The starting design is a 93-residue minibinder directed at a KTSC domain-containing protein from Alphaproteobacteria. All structures and outcomes here are computed, not measured, with each variant judged on its predicted interface.

Target sequence: MPEVISSVIQQIEYEAGARKLHVMFRETGAYTYYGVPRSVYEAFLNAPSIGQFFNERIRDRYPTERRD

Starting design: MSEAERRRRVREAKRIVAKLLRRLWGLNDENSDMTVRGIINGDAMTWHIVIKGLTKKKKREARRILREAREELKDYPDLVSITMRLDGGEPEQ

Predicted starting complex, target first:
Amino acid sequence: MPEVISSVIQQIEYEAGARKLHVMFRETGAYTYYGVPRSVYEAFLNAPSIGQFFNERIRDRYPTERRD
Amino acid sequence: MSEAERRRRVREAKRIVAKLLRRLWGLNDENSDMTVRGIINGDAMTWHIVIKGLTKKKKREARRILREAREELKDYPDLVSITMRLDGGEPEQ
Repeated sequence: MPEVISSVIQQIEYEAGARKLHVMFRETGAYTYYGVPRSVYEAFLNAPSIGQFFNERIRDRYPTERRD
Repeated sequence: MSEAERRRRVREAKRIVAKLLRRLWGLNDENSDMTVRGIINGDAMTWHIVIKGLTKKKKREARRILREAREELKDYPDLVSITMRLDGGEPEQ
């Protein structure tokens, strides 16, 4: 089943020097995405739907690690 | 407020924040680093910005940039809250 509504994004943190994007989901925990360009993060912030942007442009597009 | 008006206000607030972040990113080089944390609650966002390693001159510029953004965000207190810290100091005005 698609992970849509239950995966509400609560927090986004970006470390520019390390090119790390940390995303905290309300129900599924925190994930780190590696090698994320600043331009992608900036587009993420400006997206009409942060959840949709994540699913289309972030999820499964960068090396990822669960943090909790 | 109408749904269309709400979406327009959210879009404008996001545009202002994006501009703020771009201007702050532009101050950084190999000797500095910037971390941005956004906390999302519905359409509202709280932003925590930490910048380390800026020169004294660039810190003054960062403060000016923040003041200008806060002025632009005066009509959006329900949508945006911003905290910026330079070198781990007190939150900037």

The binder's first strand lies alongside a target strand, with M34, V36, G38 and I40 making backbone hydrogen bonds to target A16, Y14, I12 and Q10, respectively. Its first helix covers the neighbouring surface, where W25 rests among target Y14, A16, R38, Y41 and E42, and K14 reaches the backbone of target A47. From the binder's second strand, W47 meets target L45. Each trial is compared with the reference, meaning the best design so far, beginning with this one.

## Trial 1: L21V

Introduced into the binder's first helix, L21V is predicted to be a large improvement for binding. Leucine only grazes target L45, whereas the shorter valine settles against it. The smaller side chain may let the helix seat better, evidently outweighing a lost contact between binder I40 and target I12. This variant becomes the reference.

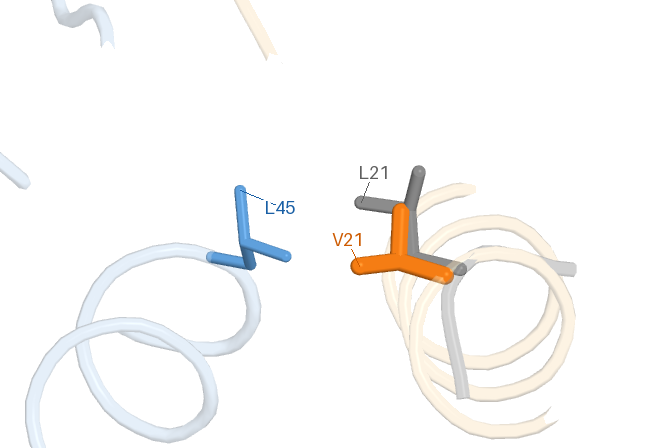
L21V beside target L45, with the old side chain in gray, the new one in orange and target residues in blue. The close-ups each come from a single predicted structure, whose polar contacts are dashed; only those that persist from model to model count as bonds in the text.

## Trial 2: W25F

The computed binding outlook for W25F, one turn along the helix, is strongly positive. Phenylalanine keeps tryptophan's contacts with target Y14, A16, R38, Y41 and E42, and its backbone gains a hydrogen bond to target R38, although the backbone of binder V36 loses one to target Y41. The pocket appears to fit a single aromatic ring better than the broader indole. W25F is carried forward.

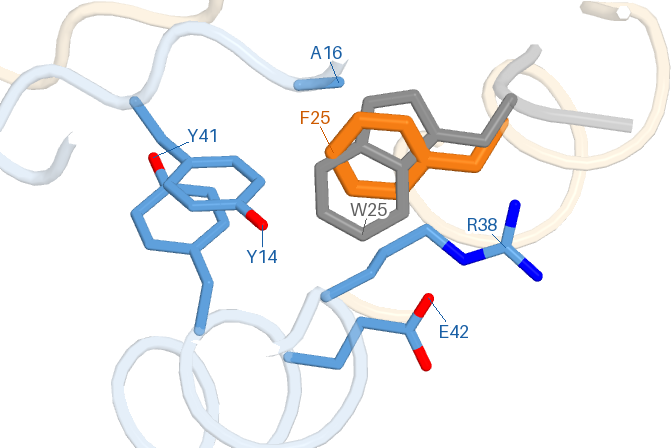
W25F among target Y14, A16, R38, Y41 and E42.

## Trial 3: M34W

Predicted binding strength for the M34W variant is far lower than for the reference. This first-strand position keeps its backbone pairing with target A16, and the indole adds side-chain contact with that alanine. The contacts do not explain the drop, though a large, rigid ring may be hard to accommodate here. M34 stays.

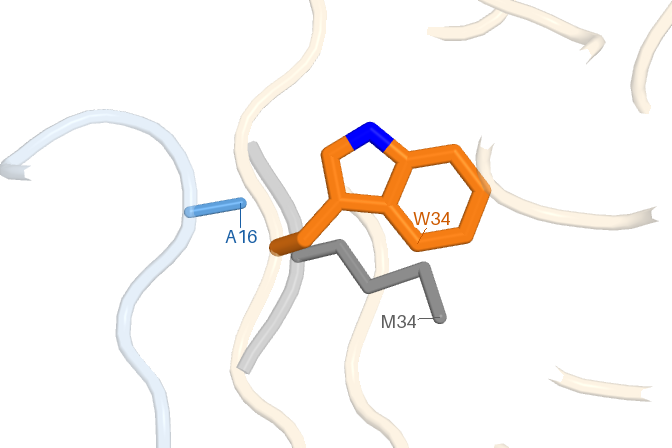
M34W next to target A16.

## Trial 4: V21R

Introduced into the helix, V21R is a predicted setback for binding. Arginine still lies against target L45 and adds a salt bridge to target E42. However, binder F25 loses contact with target Y14 and E42, along with its backbone hydrogen bond to target R38. The long side chain seems to gain its charge pair by unsettling the aromatic pocket, so V21 is retained.

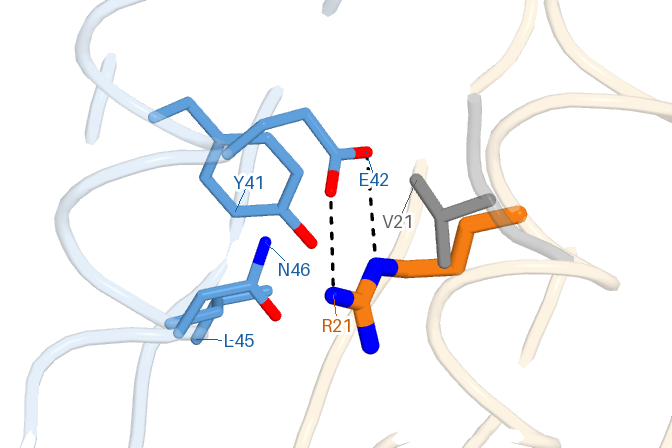
V21R with target Y41, E42, L45 and N46.

## Trial 5: I40M

For I40M, in the first strand, the modelled binding outlook is neutral. Backbone pairing with target Q10 persists, while the side chain exchanges contact with target I9 for contact with target Q10, I12 and I50. Methionine's wider reach may be offset by the cost of ordering a flexible chain. The reference keeps I40.

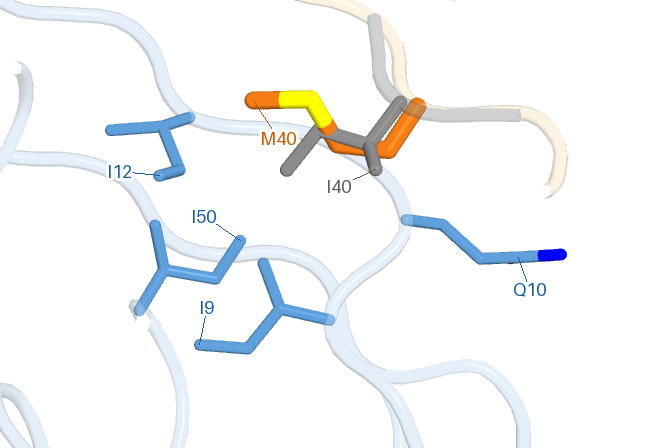
I40M among target I9, Q10, I12 and I50.

## Trial 6: R11Q

Computed binding strength for the R11Q variant is higher than for the reference. Arginine at this helix position has no lasting partner, but glutamine hydrogen-bonds to both the backbone and side chain of target N46. An amide can donate and accept hydrogen bonds, which probably suits this polar spot. The backbones of binder R15 and V36 also gain bonds to target N46 and Y41, respectively, and binder W47 reaches target I12. R11Q joins the reference.

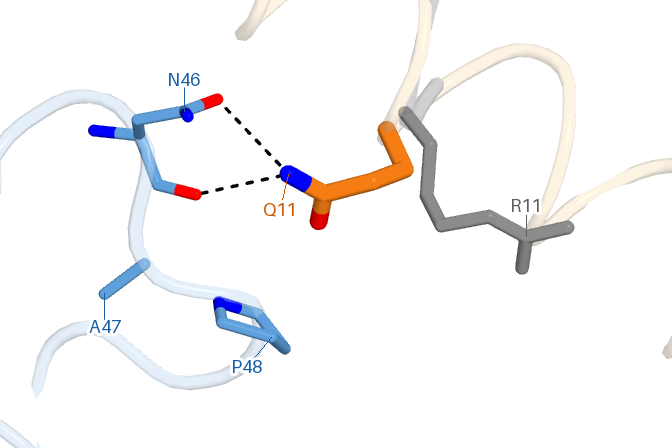
R11Q near target N46, A47 and P48.

## Trial 7: D33Y

Placed in the first strand, D33Y is expected to be a neutral change for binding. Aspartate's hydrogen bond to the backbone of target G17 gives way to a tyrosine that leans on target E15 and hydrogen-bonds to it. Binder K14 also picks up contact with target N46. This looks like an even exchange, and D33 stays.

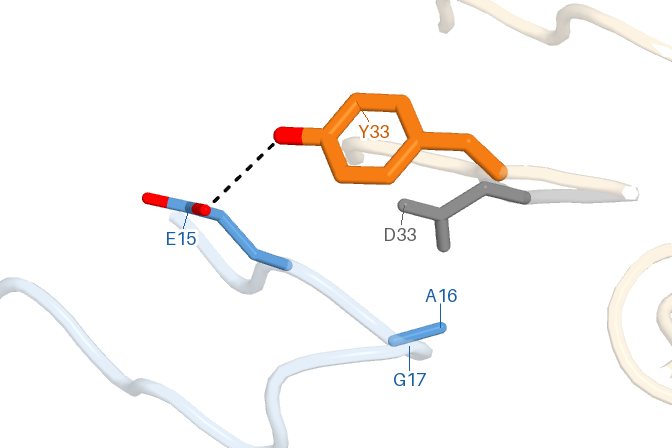
D33Y alongside target E15, A16 and G17.

## Trial 8: N28L

The predicted binding outlook for N28L, in a binder loop, is neutral. Asparagine makes no consistent contact, while leucine rests against target R38. A nonpolar touch on a flexible, charged side chain may bury too little surface to matter. The substitution is not kept.

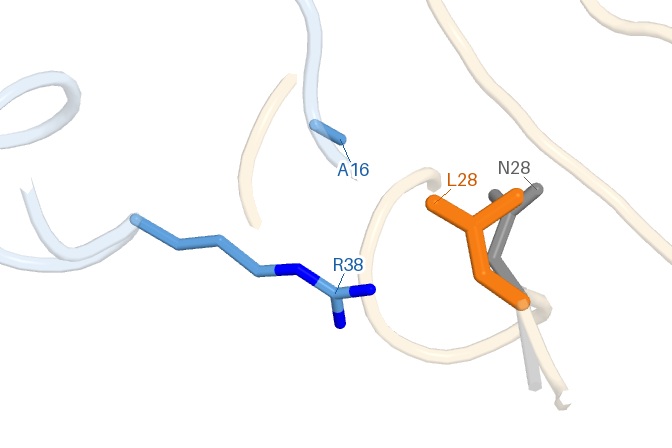
N28L with target A16 and R38.

## Trial 9: R22E

Modelled binding strength for the R22E variant is lower than for the reference. Both side chains extend from the helix to touch target E42, but glutamate brings negative charge next to negative charge. Repulsion is the likely cause, and may also explain why binder V36 loses its hydrogen bond to target Y41 and binder W47 parts from target I12. R22 stays.

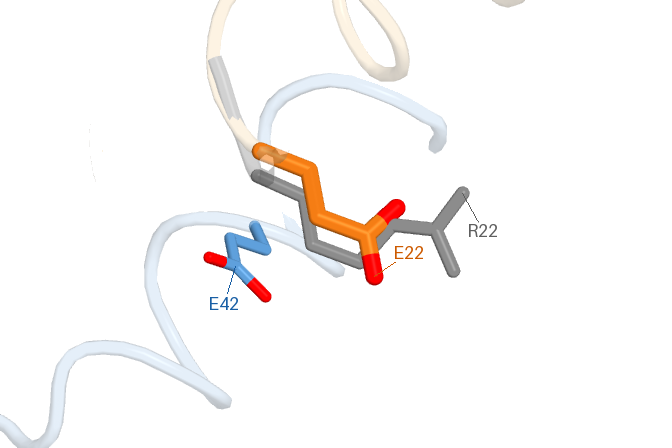
R22E beside target E42.

## Trial 10: R22K

At the same position, R22K is predicted to be a neutral change for binding. Lysine preserves the positive charge and lies against target E42 as arginine does. Nothing here appears to depend on arginine's guanidinium group, and the reference is unchanged.

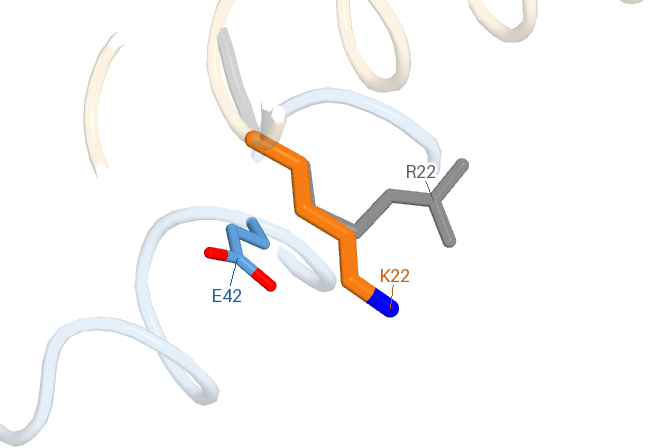
R22K beside target E42.

## Trial 11: V36F

For V36F, midway along the paired strand, the computed binding outlook is negative. Phenylalanine retains the pairing with target Y14 and contact with target Y41, but its backbone no longer hydrogen-bonds to Y41. Binder V21 and W47 now touch that tyrosine, and W47 leaves target I12. The larger ring probably rearranges a junction that valine already fills well. V36 is retained.

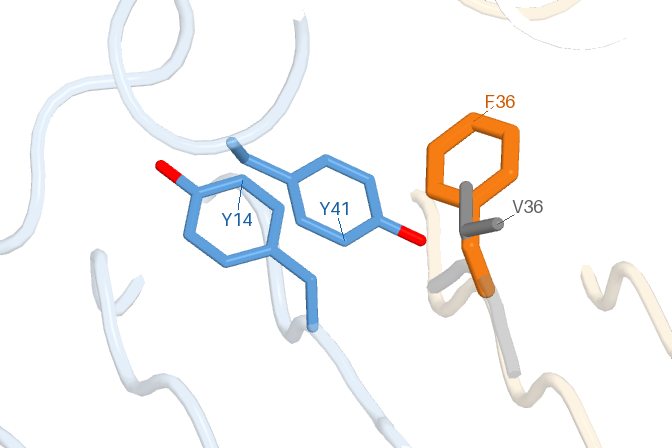
V36F with target Y14 and Y41.

## Trial 12: R22G

Predicted binding strength for the R22G variant is about level with the reference. Removing the side chain leaves only a faint contact with target E42, which suggests that arginine's contact contributes little. Glycine generally destabilizes helices, but no net penalty shows here. The reference keeps R22.

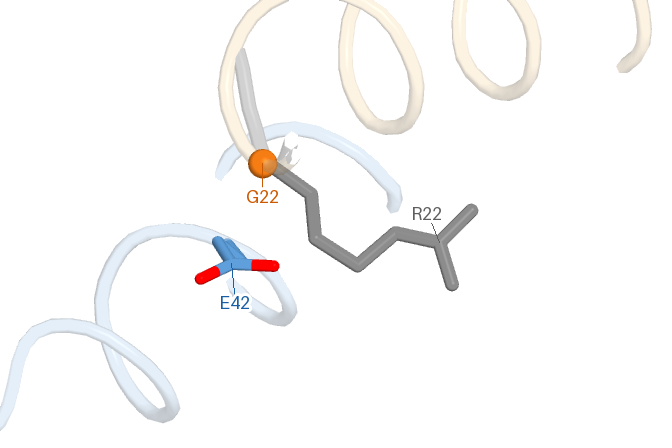
R22G beside target E42.

## Trial 13: Q11I

Introduced into the binder's helix, Q11I is a computed setback for binding. Isoleucine's side chain cannot replace glutamine's hydrogen bonds to target N46 and finds no stable contact of its own. The bond from the backbone of binder R15 to target N46 also disappears. This supports the view that the position needs a well-matched polar group, and glutamine stays.

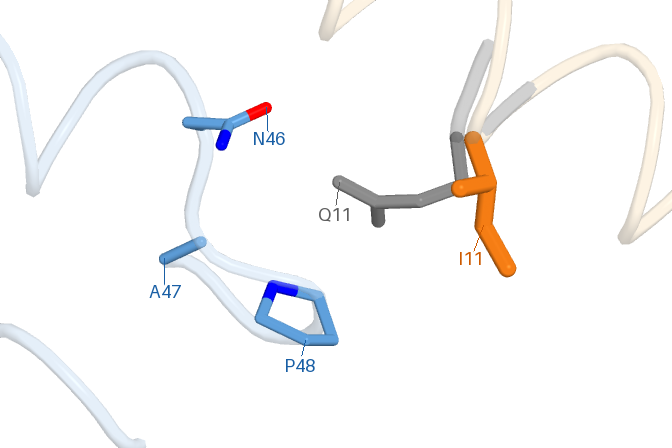
Binder substitution Q11I near target N46, A47 and P48.

## Trial 14: A18L

The modelled binding outlook for A18L, in the middle of the helix, is neutral. Alanine touches target N46, and leucine extends this to target E42 and L45. Binder R22 gains a salt bridge to target E42, and binder I40 meets target I9 and Q10. Meanwhile, binder Q11 loses its hydrogen bonds to target N46, and binder K14 its bond to the backbone of target P48. Gains and losses appear to cancel, so A18 stays.

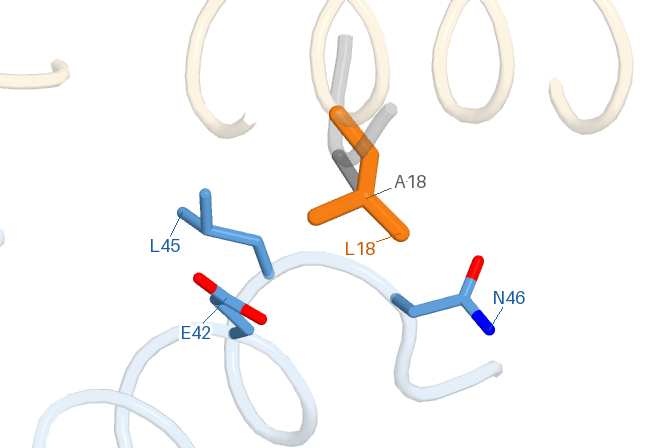
A18L among target E42, L45 and N46.

## Trial 15: D33R

Computed binding strength for the D33R variant is far lower than for the reference. Arginine gives up aspartate's hydrogen bond to the backbone of target G17 and settles on no other partner. Since tyrosine is tolerated while making alternative contacts, this end of the strand seems to need some attachment to the target. The charge reversal may also contribute. D33 is retained.

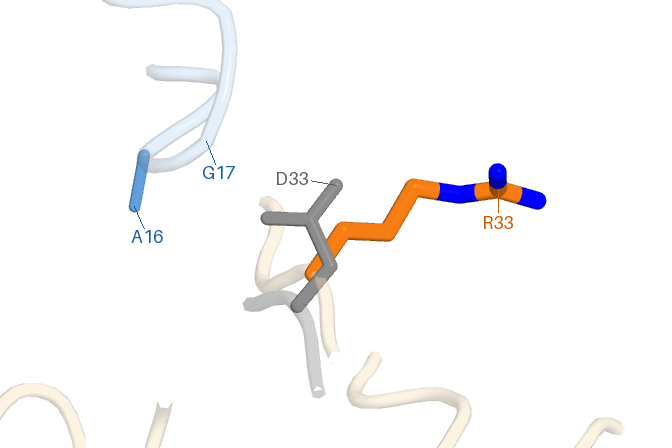
D33R near target A16 and G17.

## Trial 16: I39Y

Placed in the first strand, I39Y is an expected setback for binding. Both residues lie against target Q11, so the contacts leave the result unexplained. One possibility is that compact, beta-branched isoleucine supports the local strand shape better. The reference keeps I39.

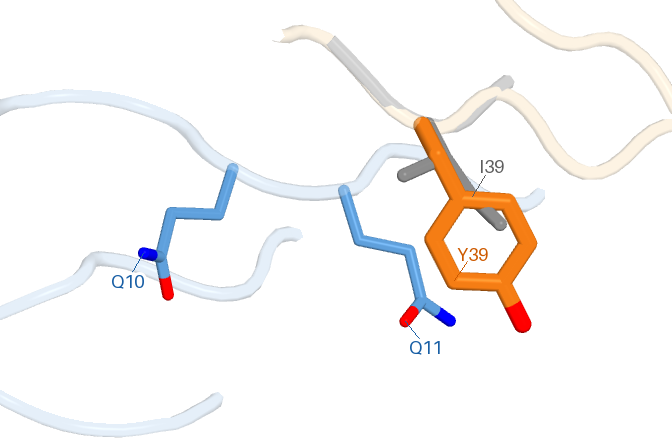
I39Y alongside target Q10 and Q11.

## Trial 17: R22F

For R22F, the predicted binding outlook is strongly negative. Phenylalanine still touches target E42, but binder Q11 and R15 each lose a hydrogen bond to target N46, and binder V36 loses its bond to target Y41. With lysine and glycine both tolerated, the likely problem is a rigid ring shifting the helix against the target. R22 stays.

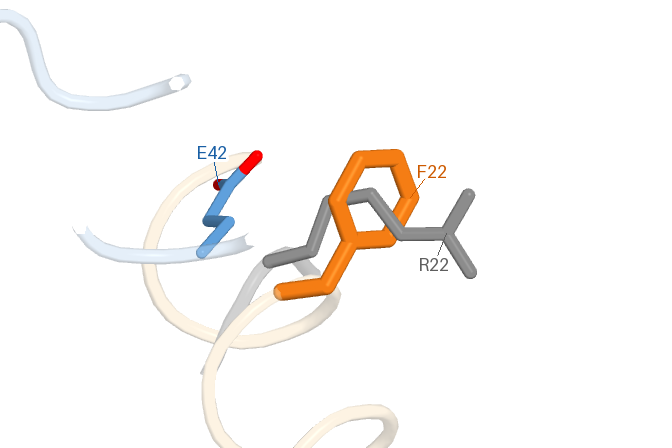
R22F beside target E42.

## Trial 18: T35I

Modelled binding strength for the T35I variant is about level with the reference. Isoleucine keeps threonine's contact with target E13 and also reaches target E15. Both residues are beta-branched and suit a strand, and extra nonpolar surface probably earns little between glutamates. The substitution is not carried forward.

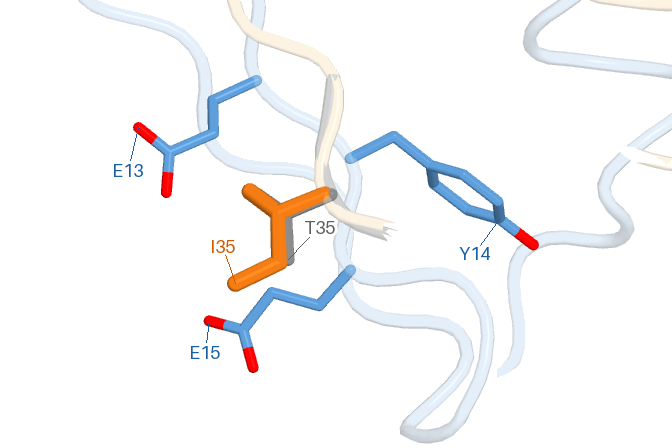
T35I alongside target E13, Y14 and E15.

## The final design

The best design overall is the reference from trial 6, carrying L21V, W25F and R11Q. Its computed binding is far better than the starting design's, and its interface is predicted with confidence.

Final design: MSEAERRRRVQEAKRIVAKLVRRLFGLNDENSDMTVRGIINGDAMTWHIVIKGLTKKKKREARRILREAREELKDYPDLVSITMRLDGGEPEQ

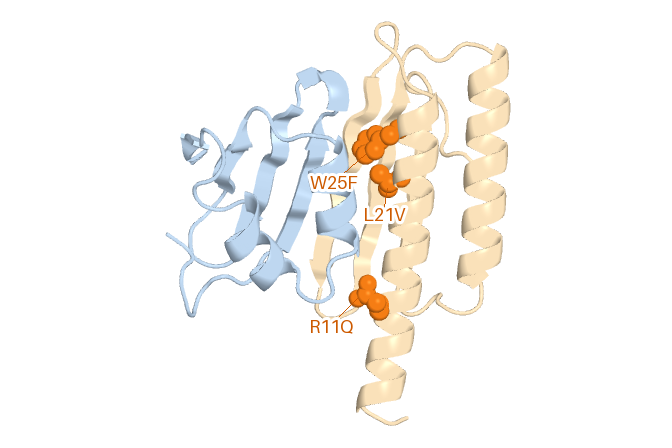
The whole final complex, with the target in pale blue, the binder in pale orange and side chains that differ from the start as orange spheres.

## What this target wants from a binder

The predictions favor a binder strand paired along target Q10 to A16, beside a helix covering target R38 to P48. On that helix, they prefer phenylalanine at 25 for the pocket around target Y14 and Y41, compact valine at 21 against target L45, and glutamine at 11 to hydrogen-bond with target N46. Binder K14 and W47 add contacts, though neither is varied here.

Binder positions 34, 36, 38 and 40 supply the backbone pairing. Along this strand, the predictions favor methionine at 34, valine at 36 and isoleucine at 39 over the aromatics tried, and a side chain at 33 that hydrogen-bonds to the target, as aspartate or tyrosine does. Binder positions 18, 28, 35 and 40 accept the nonpolar replacements tried without benefit, and 22 accepts arginine, lysine or glycine.

The binder choices they disfavor are arginine at 11, 21 or 33, isoleucine at 11, leucine at 21, tryptophan at 25, and glutamate or phenylalanine at 22, opposite target E42. Extra contact alone is a poor guide to predicted binding: the favored side chains appear to be those that fit their own site while leaving the aromatic pocket and the hydrogen bonds around target N46 intact.